# An antibody fragment against a Ruminococcus protein

The target is a cyclic nucleotide-binding domain-containing protein from Ruminococcus, possibly just one domain of it. The site spans a helical stretch, a loop and neighbouring strands.

Target sequence: MKFTLTVKKKLSNVEFGAAEPCTNVSPDGSFEADSLPFARRDCNAYVRAWCEGHGLKMRTQKDWAKNMRTKALEKQVMVQNGDKPETYVFVLEG

Starting heavy and light variable domains: VH: QVQLQESGPGLVAPSQSLSITCTVSGFSLTDSYVNWVRQPPGKGLEWLGMISSDGSTSYNSALKSRLSISKDNSKSQVFLKMNSLHTDDTARYYCARRRGIALYYWGQGTTVTVSS VL: DIVLTQSPASLSASVGETVTITCRASGNVAAFLAWYQQKQGKSPQLLVYYAETLEDGVPSRFSGSGSGTQYSLKINSLQPDDFGSYYCQHSNSKSSTFGGGTKLEIK

Structure prediction before any mutation:
Amino acid sequence: MKFTLTVKKKLSNVEFGAAEPCTNVSPDGSFEADSLPFARRDCNAYVRAWCEGHGLKMRTQKDWAKNMRTKALEKQVMVQNGDKPETYVFVLEG
Amino acid sequence: QVQLQESGPGLVAPSQSLSITCTVSGFSLTDSYVNWVRQPPGKGLEWLGMISSDGSTSYNSALKSRLSISKDNSKSQVFLKMNSLHTDDTARYYCARRRGIALYYWGQGTTVTVSS
Amino acid sequence: DIVLTQSPASLSASVGETVTITCRASGNVAAFLAWYQQKQGKSPQLLVYYAETLEDGVPSRFSGSGSGTQYSLKINSLQPDDFGSYYCQHSNSKSSTFGGGTKLEIK
């Protein structure tokens, strides 16, 4: 099965930056997994690696939850960027 | 039910070309990266290259001038060609399906001996 | 190009011992590192991916760790089935490389 992982910065409770592909495994953020549970597990590792590659220290994270409008799974991750706290939302589709 | 199986010539003379076919089942090549890896007798694993779902290729930089990877999506086959063989190219050749960054599914490999 | 240096190249140990294998990268690989076990005459099998995530079915006595350029695979309480060769691997969207391997032998 083919899946896509993207990431966007949370700017406020209602506003987000542009979604960008997680290019760790491919230029468009796509990857393969045998099932959705396998895809989620792989994406937990992708999220950690993405944060390390961007110099972001992961502080807390929420479990994957379904966005009922888009049907995508989303994971909110709170990080420390130097002294500044930031929040990112990873979006898994597939 | 994911399976990969390599089929190659067994014995090849130096200076000739090597052709190996990887036949896959249980997944589509339009959704998958397939990697080629070799292992000389008693030695370690060496990555050769990969072909992406869209057909883009990447190669080991030390071997790039001699390697070609292609595929036929409709036949579920991936092809490895290596030119200008030396005896040092004697190895077991594997194809493997990538999941994330890891090679999760491996074929059994096929042994190729380069000898006169 | 990233070069992975594994150490030791070979290691003798007894059942019940704890061993650690290291993998040093020539540049920051940002935890994009996997570990494989290969038993004689068999294809490699994935043990650990993303530096510390165990593959399903891998016993918890295996653990991966590290970040940046320094990574380790630890095997607690060695079992007879653990003897074989171990490889680290780094991969990204365009390339892959393996470490030189570590042969783990029974003492």
């Amino acid at each position: 099965m083919k899946f896509t992982l993207t990431v966007k910065k949370k700017l406020s409770n209602v506003e987000f930056g542009a979604a960008e592909p997680c290019t760790n495994v491919s230029p468009d953020g796509s990857f393969e997994a045998d099932s959705l549970p396998f895809a989620r597990r792989d994406c937990n590792a992708y999220v950690r690696a993405w944060c390390e590659g961007h110099g972001l220290k992961m502080r807390t994270q929420k479990d994957w939850a379904k966005n009922m409008r888009t049907k995508a799974l989303e994971k909110q991750v709170m990080v420390q960027n130097g002294d500044k706290p930031e929040t990112y939302v990873f979006v898994l589709e597939g | 039910q994911v399976q990969l199986q390599e089929s190659g010539p067994g014995l090849v003379a130096p200076s000739q070309s090597l052709s190996i076919t990887c036949t896959v089942s249980g997944f589509s090549l339009t959704d998958s990266y397939v990697n080629w890896v070799r292992q000389p007798p008693g030695k370690g694993l060496e990555w050769l290259g990969m072909i992406s779902s869209d057909g883009s290729t990447s190669y080991n930089s030390a071997l790039k001038s001699r390697l070609s990877i292609s595929k036929d999506n409709s036949k579920s086959q991936v092809f490895l060609k290596m030119n200008s063989l030396h005896t040092d190219d004697t190895a077991r050749y594997y194809c493997a399906r990538r999941r994330g960054i890891a090679l999760y599914y491996w074929g059994q490999g096929t042994t190729v001996t380069v000898s006169s | 190009d990233i070069v992975l240096t594994q150490s030791p190249a070979s290691l003798s140990a007894s059942v019940g011992e704890t061993v650690t294998i290291t993998c040093r990268a020539s540049g920051n690989v940002a935890a994009f590192l996997a570990w494989y076990q290969q038993k004689q005459g068999k294809s490699p099998q994935l043990l650990v991916y993303y530096a510390e995530t165990l593959e399903d079915g891998v016993p918890s006595r295996f653990s991966g760790s590290g970040s940046g350029t320094q990574y380790s695979l630890k095997i607690n309480s060695l079992q007879p089935d653990d003897f074989g060769s171990y490889y680290c691997q780094h991969s990204n969207s365009k390339s892959s490389t393996f470490g030189g391997g570590t042969k783990l032998e029974i003492k």

All structures and binding outcomes here are computed, and none is measured in a laboratory. Residues are numbered sequentially along each chain, with no antibody numbering scheme. Each trial mutates the best design so far and is compared with it.

## The third loops

How is the binding outcome of light S91V with light N92S best characterised?

Predicted binding is impaired, so the starting design stays. In CDR-L3, light S91 has no steady target contact and N92 only grazes target N24. The variant has no reliable pose, which such faint contacts do not explain.

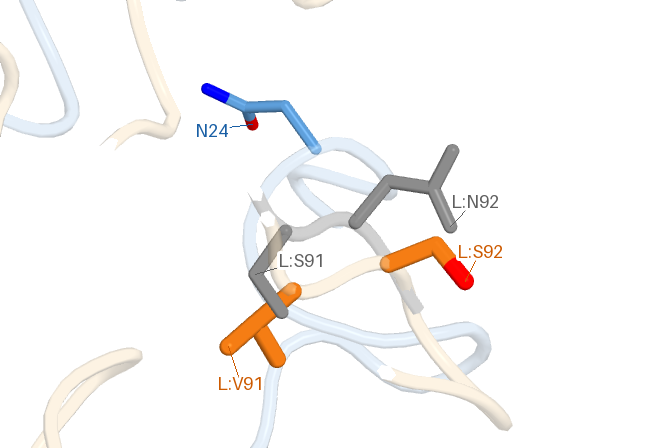
Light S91V and N92S near target N24, with old side chains gray, new ones orange and target residues blue, as in all close-ups. Throughout, dashed lines are the polar contacts of just the one model drawn; only those that persist from model to model count as bonds in the text.

After heavy R98Y and light S93N, is the target bound more or less avidly?

Less avidly, the prediction suggests. Heavy R98 lies against target V25 and hydrogen-bonds to its backbone, while light S93 rests on target S26. The variant's placement is uncertain. Tyrosine may be unable to mimic arginine's flexible reach, but either mutation could be responsible.

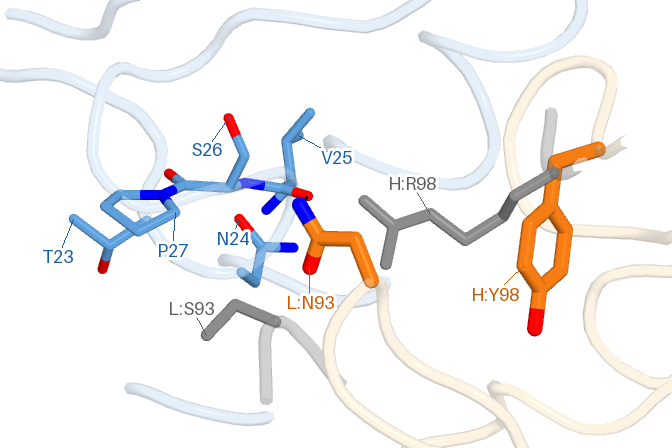
Heavy R98Y and light S93N beside target T23 through P27.

## The first and second loops

Does light F32N sacrifice binding strength?

Yes, predicted strength falls. This CDR-L1 phenylalanine sits against target N24 and A49, bridging loop and helix. With asparagine, no dependable complex emerges, perhaps because a small polar group cannot replace the ring's broad surface.

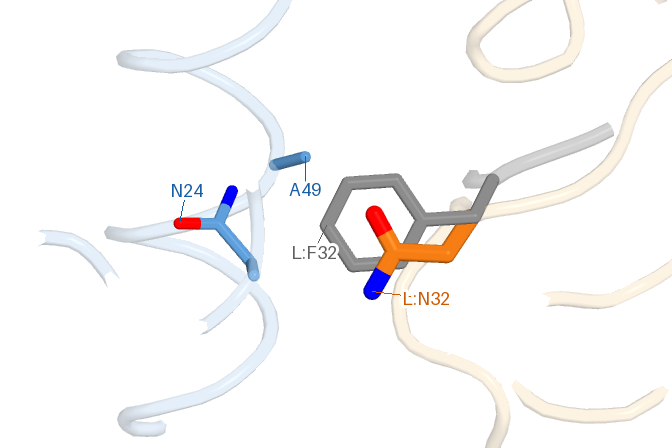
Light F32N with target N24 and A49.

Which direction does affinity move with light T53W?

Downward, by prediction. Light T53, in CDR-L2, makes no lasting target contact, and the tryptophan variant cannot be placed with confidence. The large ring may be hard to accommodate beside the helix.

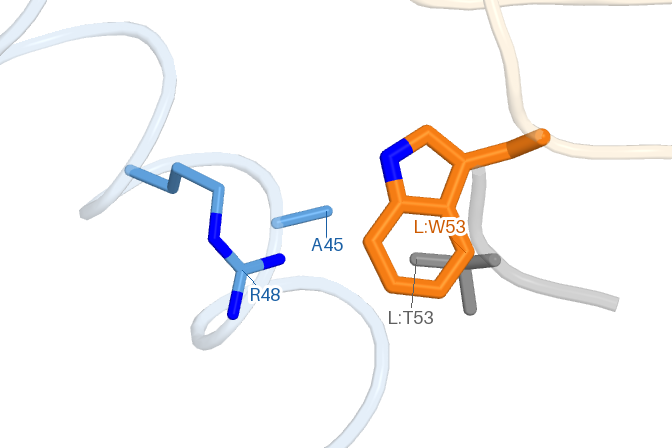
Light T53W near target A45 and R48.

What is the binding outcome of light A31S with light T53V?

Modelled binding is impaired. Light A31 brushes target R48 and E52, while light T53 has no steady partner. Both changes are modest, and the old contacts do not explain why the variant lacks a clear pose.

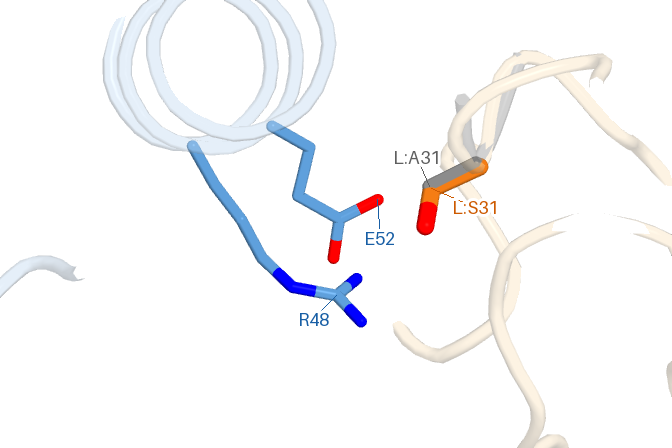
Light A31S near target R48 and E52, with the variant laid onto the earlier design's pose.

With heavy S32Y and light A31S, is binding more or less avid?

It is expected to be less avid. Heavy S32, in CDR-H1, has a hydrogen bond involving backbone with target E32, and light A31 only skims the helix. No trustworthy pose results. Tyrosine could crowd the target strand, though the pair does not isolate that effect.

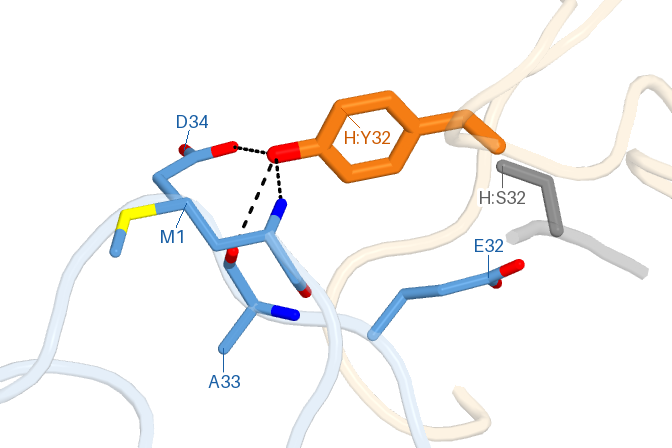
Heavy S32Y with target M1, E32, A33 and D34.

Do heavy D31H and light F32W cost binding strength?

Yes, in the prediction they do. Heavy D31 lightly touches target K2 and E32, and light F32 lies against N24 and A49. The variant's position is unresolved. Removing a negative charge near lysine or enlarging a well-fitted ring could each contribute.

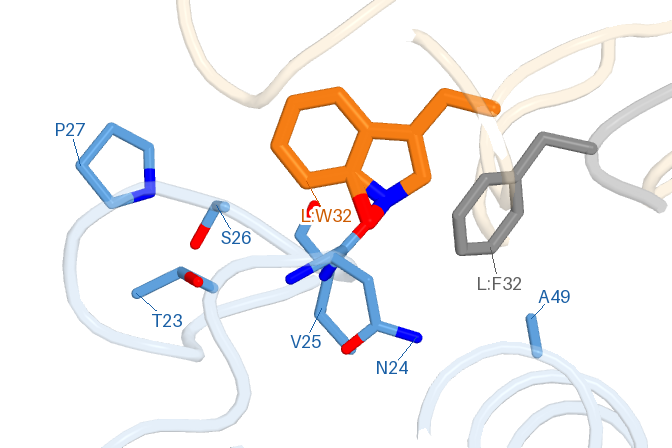
Light F32W with target T23 through P27 and A49.

## Around target E32 and R48

Where does affinity go with heavy G100K?

Predicted affinity goes down, leaving the starting design still in place. This CDR-H3 glycine just reaches target V25, E32 and Y46. The lysine variant has no settled pose, suggesting too little room for a long, charged side chain.

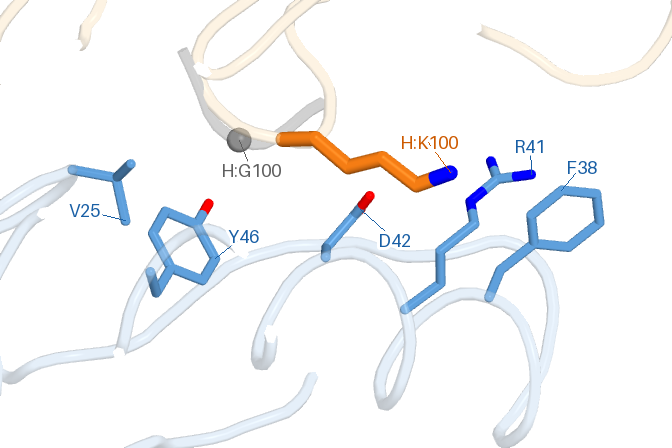
Heavy G100K among target V25, F38, R41, D42 and Y46, with the variant laid onto the earlier design's pose.

How can the outcome of light E52Q be described?

Predicted binding is greatly improved, and this becomes the best design so far. Light E52, in CDR-L2, lies against target R48 and forms a salt bridge with it. Glutamine keeps the packing but gives up the bridge, and light Y50 loses its hydrogen bond to target Y46. These losses do not explain the gain. Possibly a neutral amide sits better near a helix that also carries acidic residues.

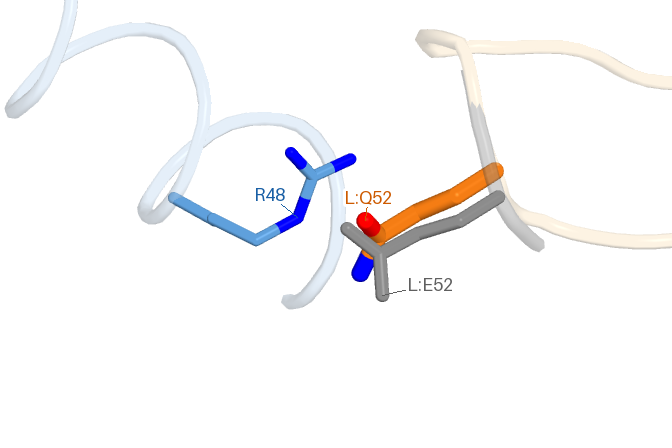
Light E52Q beside target R48.

After heavy S32Y alone, does the binder hold on more or less avidly?

Far less avidly, the modelling indicates. Heavy S32 now only grazes target E32, yet replacing it leaves no credible pose. Both trials with this tyrosine fare worse, suggesting that the position needs to stay small.

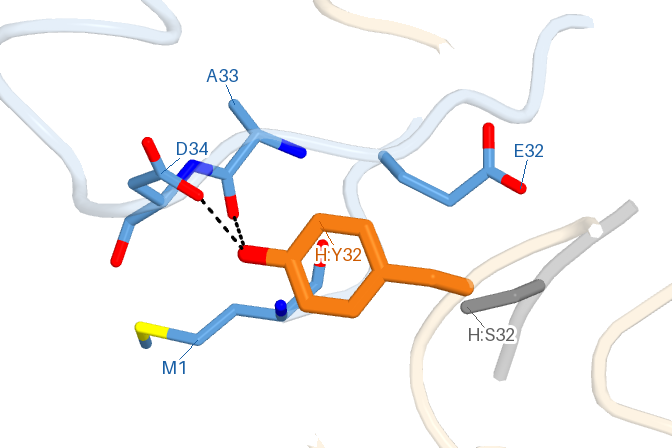
Heavy S32Y near target M1 and E32 through D34.

Is strength sacrificed by heavy G100S with light T53V?

No, predicted strength improves, and both mutations join light E52Q. Where glycine only brushed target V25 and E32, heavy S100 makes a backbone-to-backbone hydrogen bond with E32. Light V53 skims target A45, just as threonine did. Heavy R98 gains a hydrogen bond to target S26, while light Q52 no longer rests on R48. Serine may steady CDR-H3, but neither mutation is tested alone.

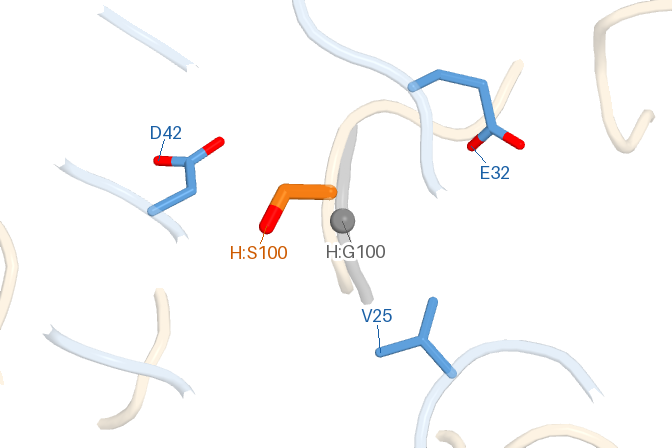
Heavy G100S with target V25, E32 and D42.

Which way does heavy S100N shift affinity?

Sharply downward in the prediction, so serine stays. Its backbone bonds to that of target E32, whereas the asparagine variant cannot be positioned reliably. Asparagine has the same backbone groups, so its larger side chain is the likelier problem, as with lysine earlier.

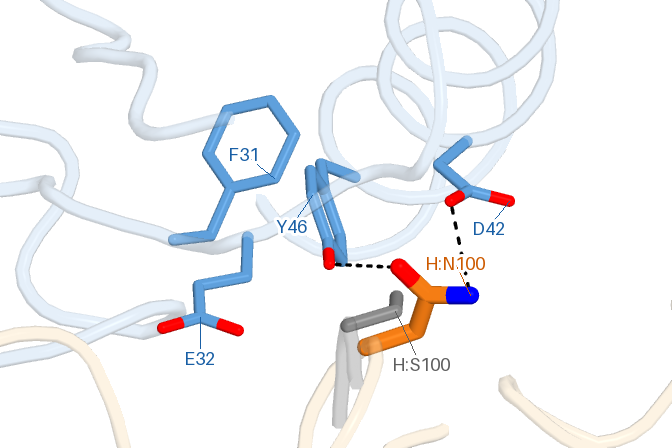
Heavy S100N among target F31, E32, D42 and Y46.

## The helix face and the T23–P27 loop

How is binding characterised after heavy R98N and light Y50L?

It is predicted to be severely impaired. Heavy R98 rests on target V25, hydrogen-bonds to its backbone and to S26, and forms a salt bridge with E32. Light Y50 covers target A45 and Y46. No convincing pose remains. Asparagine lacks arginine's reach and charge, and leucine lacks tyrosine's flat ring, so either loss may matter.

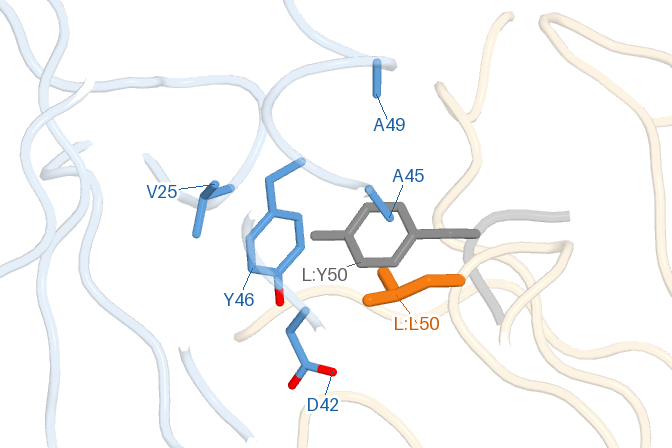
Light Y50L with target V25, D42, A45, Y46 and A49.

Do light Y50L and light S93N make binding more or less avid?

Much less avid, as computed. Light Y50 lies on the helix, while light S93 hydrogen-bonds to the backbone at target T23 and N24 and nestles against S26 and P27. The variant's pose is uncertain. Asparagine may crowd this loop, although neither mutation has been isolated.

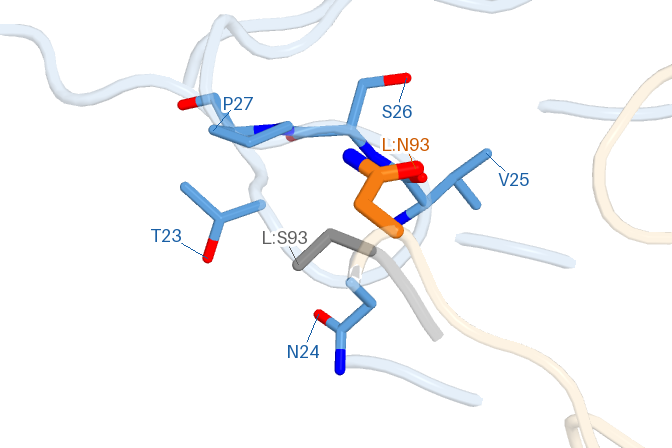
Light S93N beside target T23 through P27, with the variant laid onto the earlier design's pose.

Does pairing light A31S with light N92S give up binding strength?

No, predicted strength rises greatly, and both are carried forward. Light A31 only brushed target A49 and E52, but serine's hydroxyl can donate a hydrogen bond, and S31 now bonds to that glutamate. Light S92 grazes target N24 and V25, as asparagine did.

Elsewhere, heavy R99 packs against target F38 and is no longer close to the like-charged R41, and heavy S100 hydrogen-bonds to target D42. Light Y49 loses its bond to D42, and heavy R98 its packing on V25. Credit belongs to the pair. Each mutation appeared in poorer variants earlier, so context seems to matter.

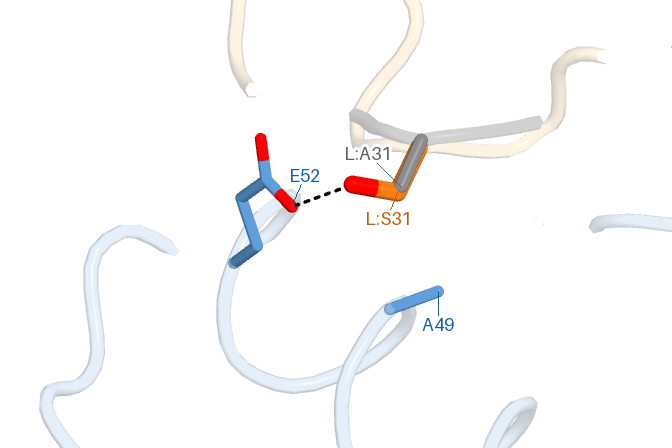
Light A31S with target A49 and E52.

In which direction do heavy Y33F and light A30R move affinity?

Steeply downward, by prediction. Heavy Y33 hydrogen-bonds to target S26, and light A30 sits against target E52. The variant yields no secure pose. Phenylalanine lacks the hydroxyl, and arginine may be too bulky despite its complementary charge, but their effects cannot be separated.

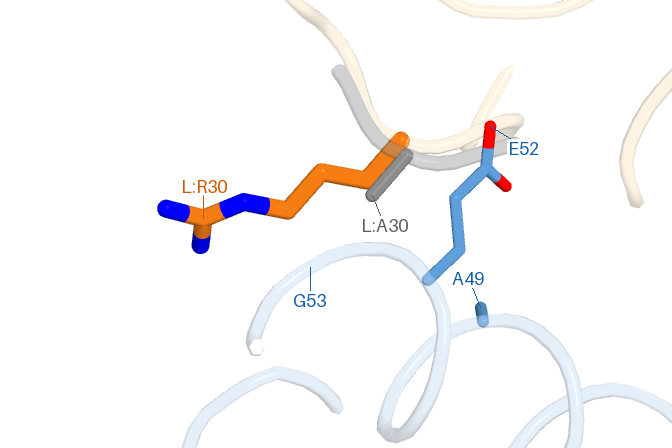
Light A30R near target A49, E52 and G53.

What is the binding outcome of light S91V alone?

Predicted binding is essentially unchanged, and the mutation is not kept. Valine, like serine, only just reaches target N24, although light Y50 gains a hydrogen bond to target D42. This peripheral position seems to tolerate either small residue here.

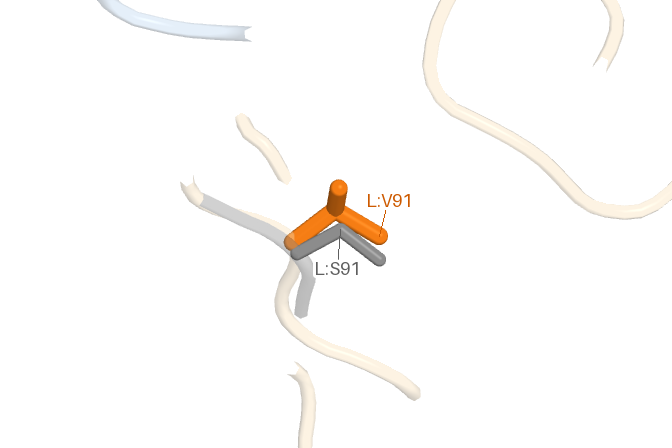
Light S91V, with no target residue close enough to be drawn.

## What the target asks of a binder

The best design overall carries heavy G100S and light A31S, E52Q, T53V and N92S. It is predicted to bind far better than the start, with a confidently modelled interface.

Final sequences: VH: QVQLQESGPGLVAPSQSLSITCTVSGFSLTDSYVNWVRQPPGKGLEWLGMISSDGSTSYNSALKSRLSISKDNSKSQVFLKMNSLHTDDTARYYCARRRSIALYYWGQGTTVTVSS VL: DIVLTQSPASLSASVGETVTITCRASGNVASFLAWYQQKQGKSPQLLVYYAQVLEDGVPSRFSGSGSGTQYSLKINSLQPDDFGSYYCQHSSSKSSTFGGGTKLEIK

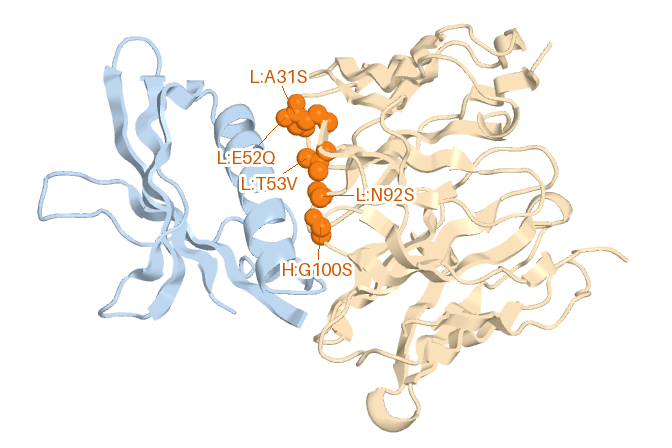
The whole final complex, with the target pale blue, the binder pale orange and side chains that differ from the start as orange spheres.

The predictions favor aromatic rings against the helix: light F32 spans target N24, V25, Y46 and A49, light Y50 covers D42, A45, Y46 and A49, and light Y49 meets F38. They favor complementary charges at heavy R98 and R99, paired with target E32 and D34, and at light D56, paired with R41. Light 52, however, does better with neutral glutamine, even at the cost of a salt bridge.

Small residues suit the close approaches: heavy S100 by target E32 and D42, light A30 and S31 by E52, and light S93 along the loop. Heavy Y33 and Y105 add hydrogen bonds to target S26 and D34.

The predictions argue against bulk at heavy 32, heavy 100 and light 53, and against replacing light F32 with asparagine. Changes to heavy R98 and Y33 or light A30, Y50 and S93 also look risky, though that evidence comes only from paired mutations.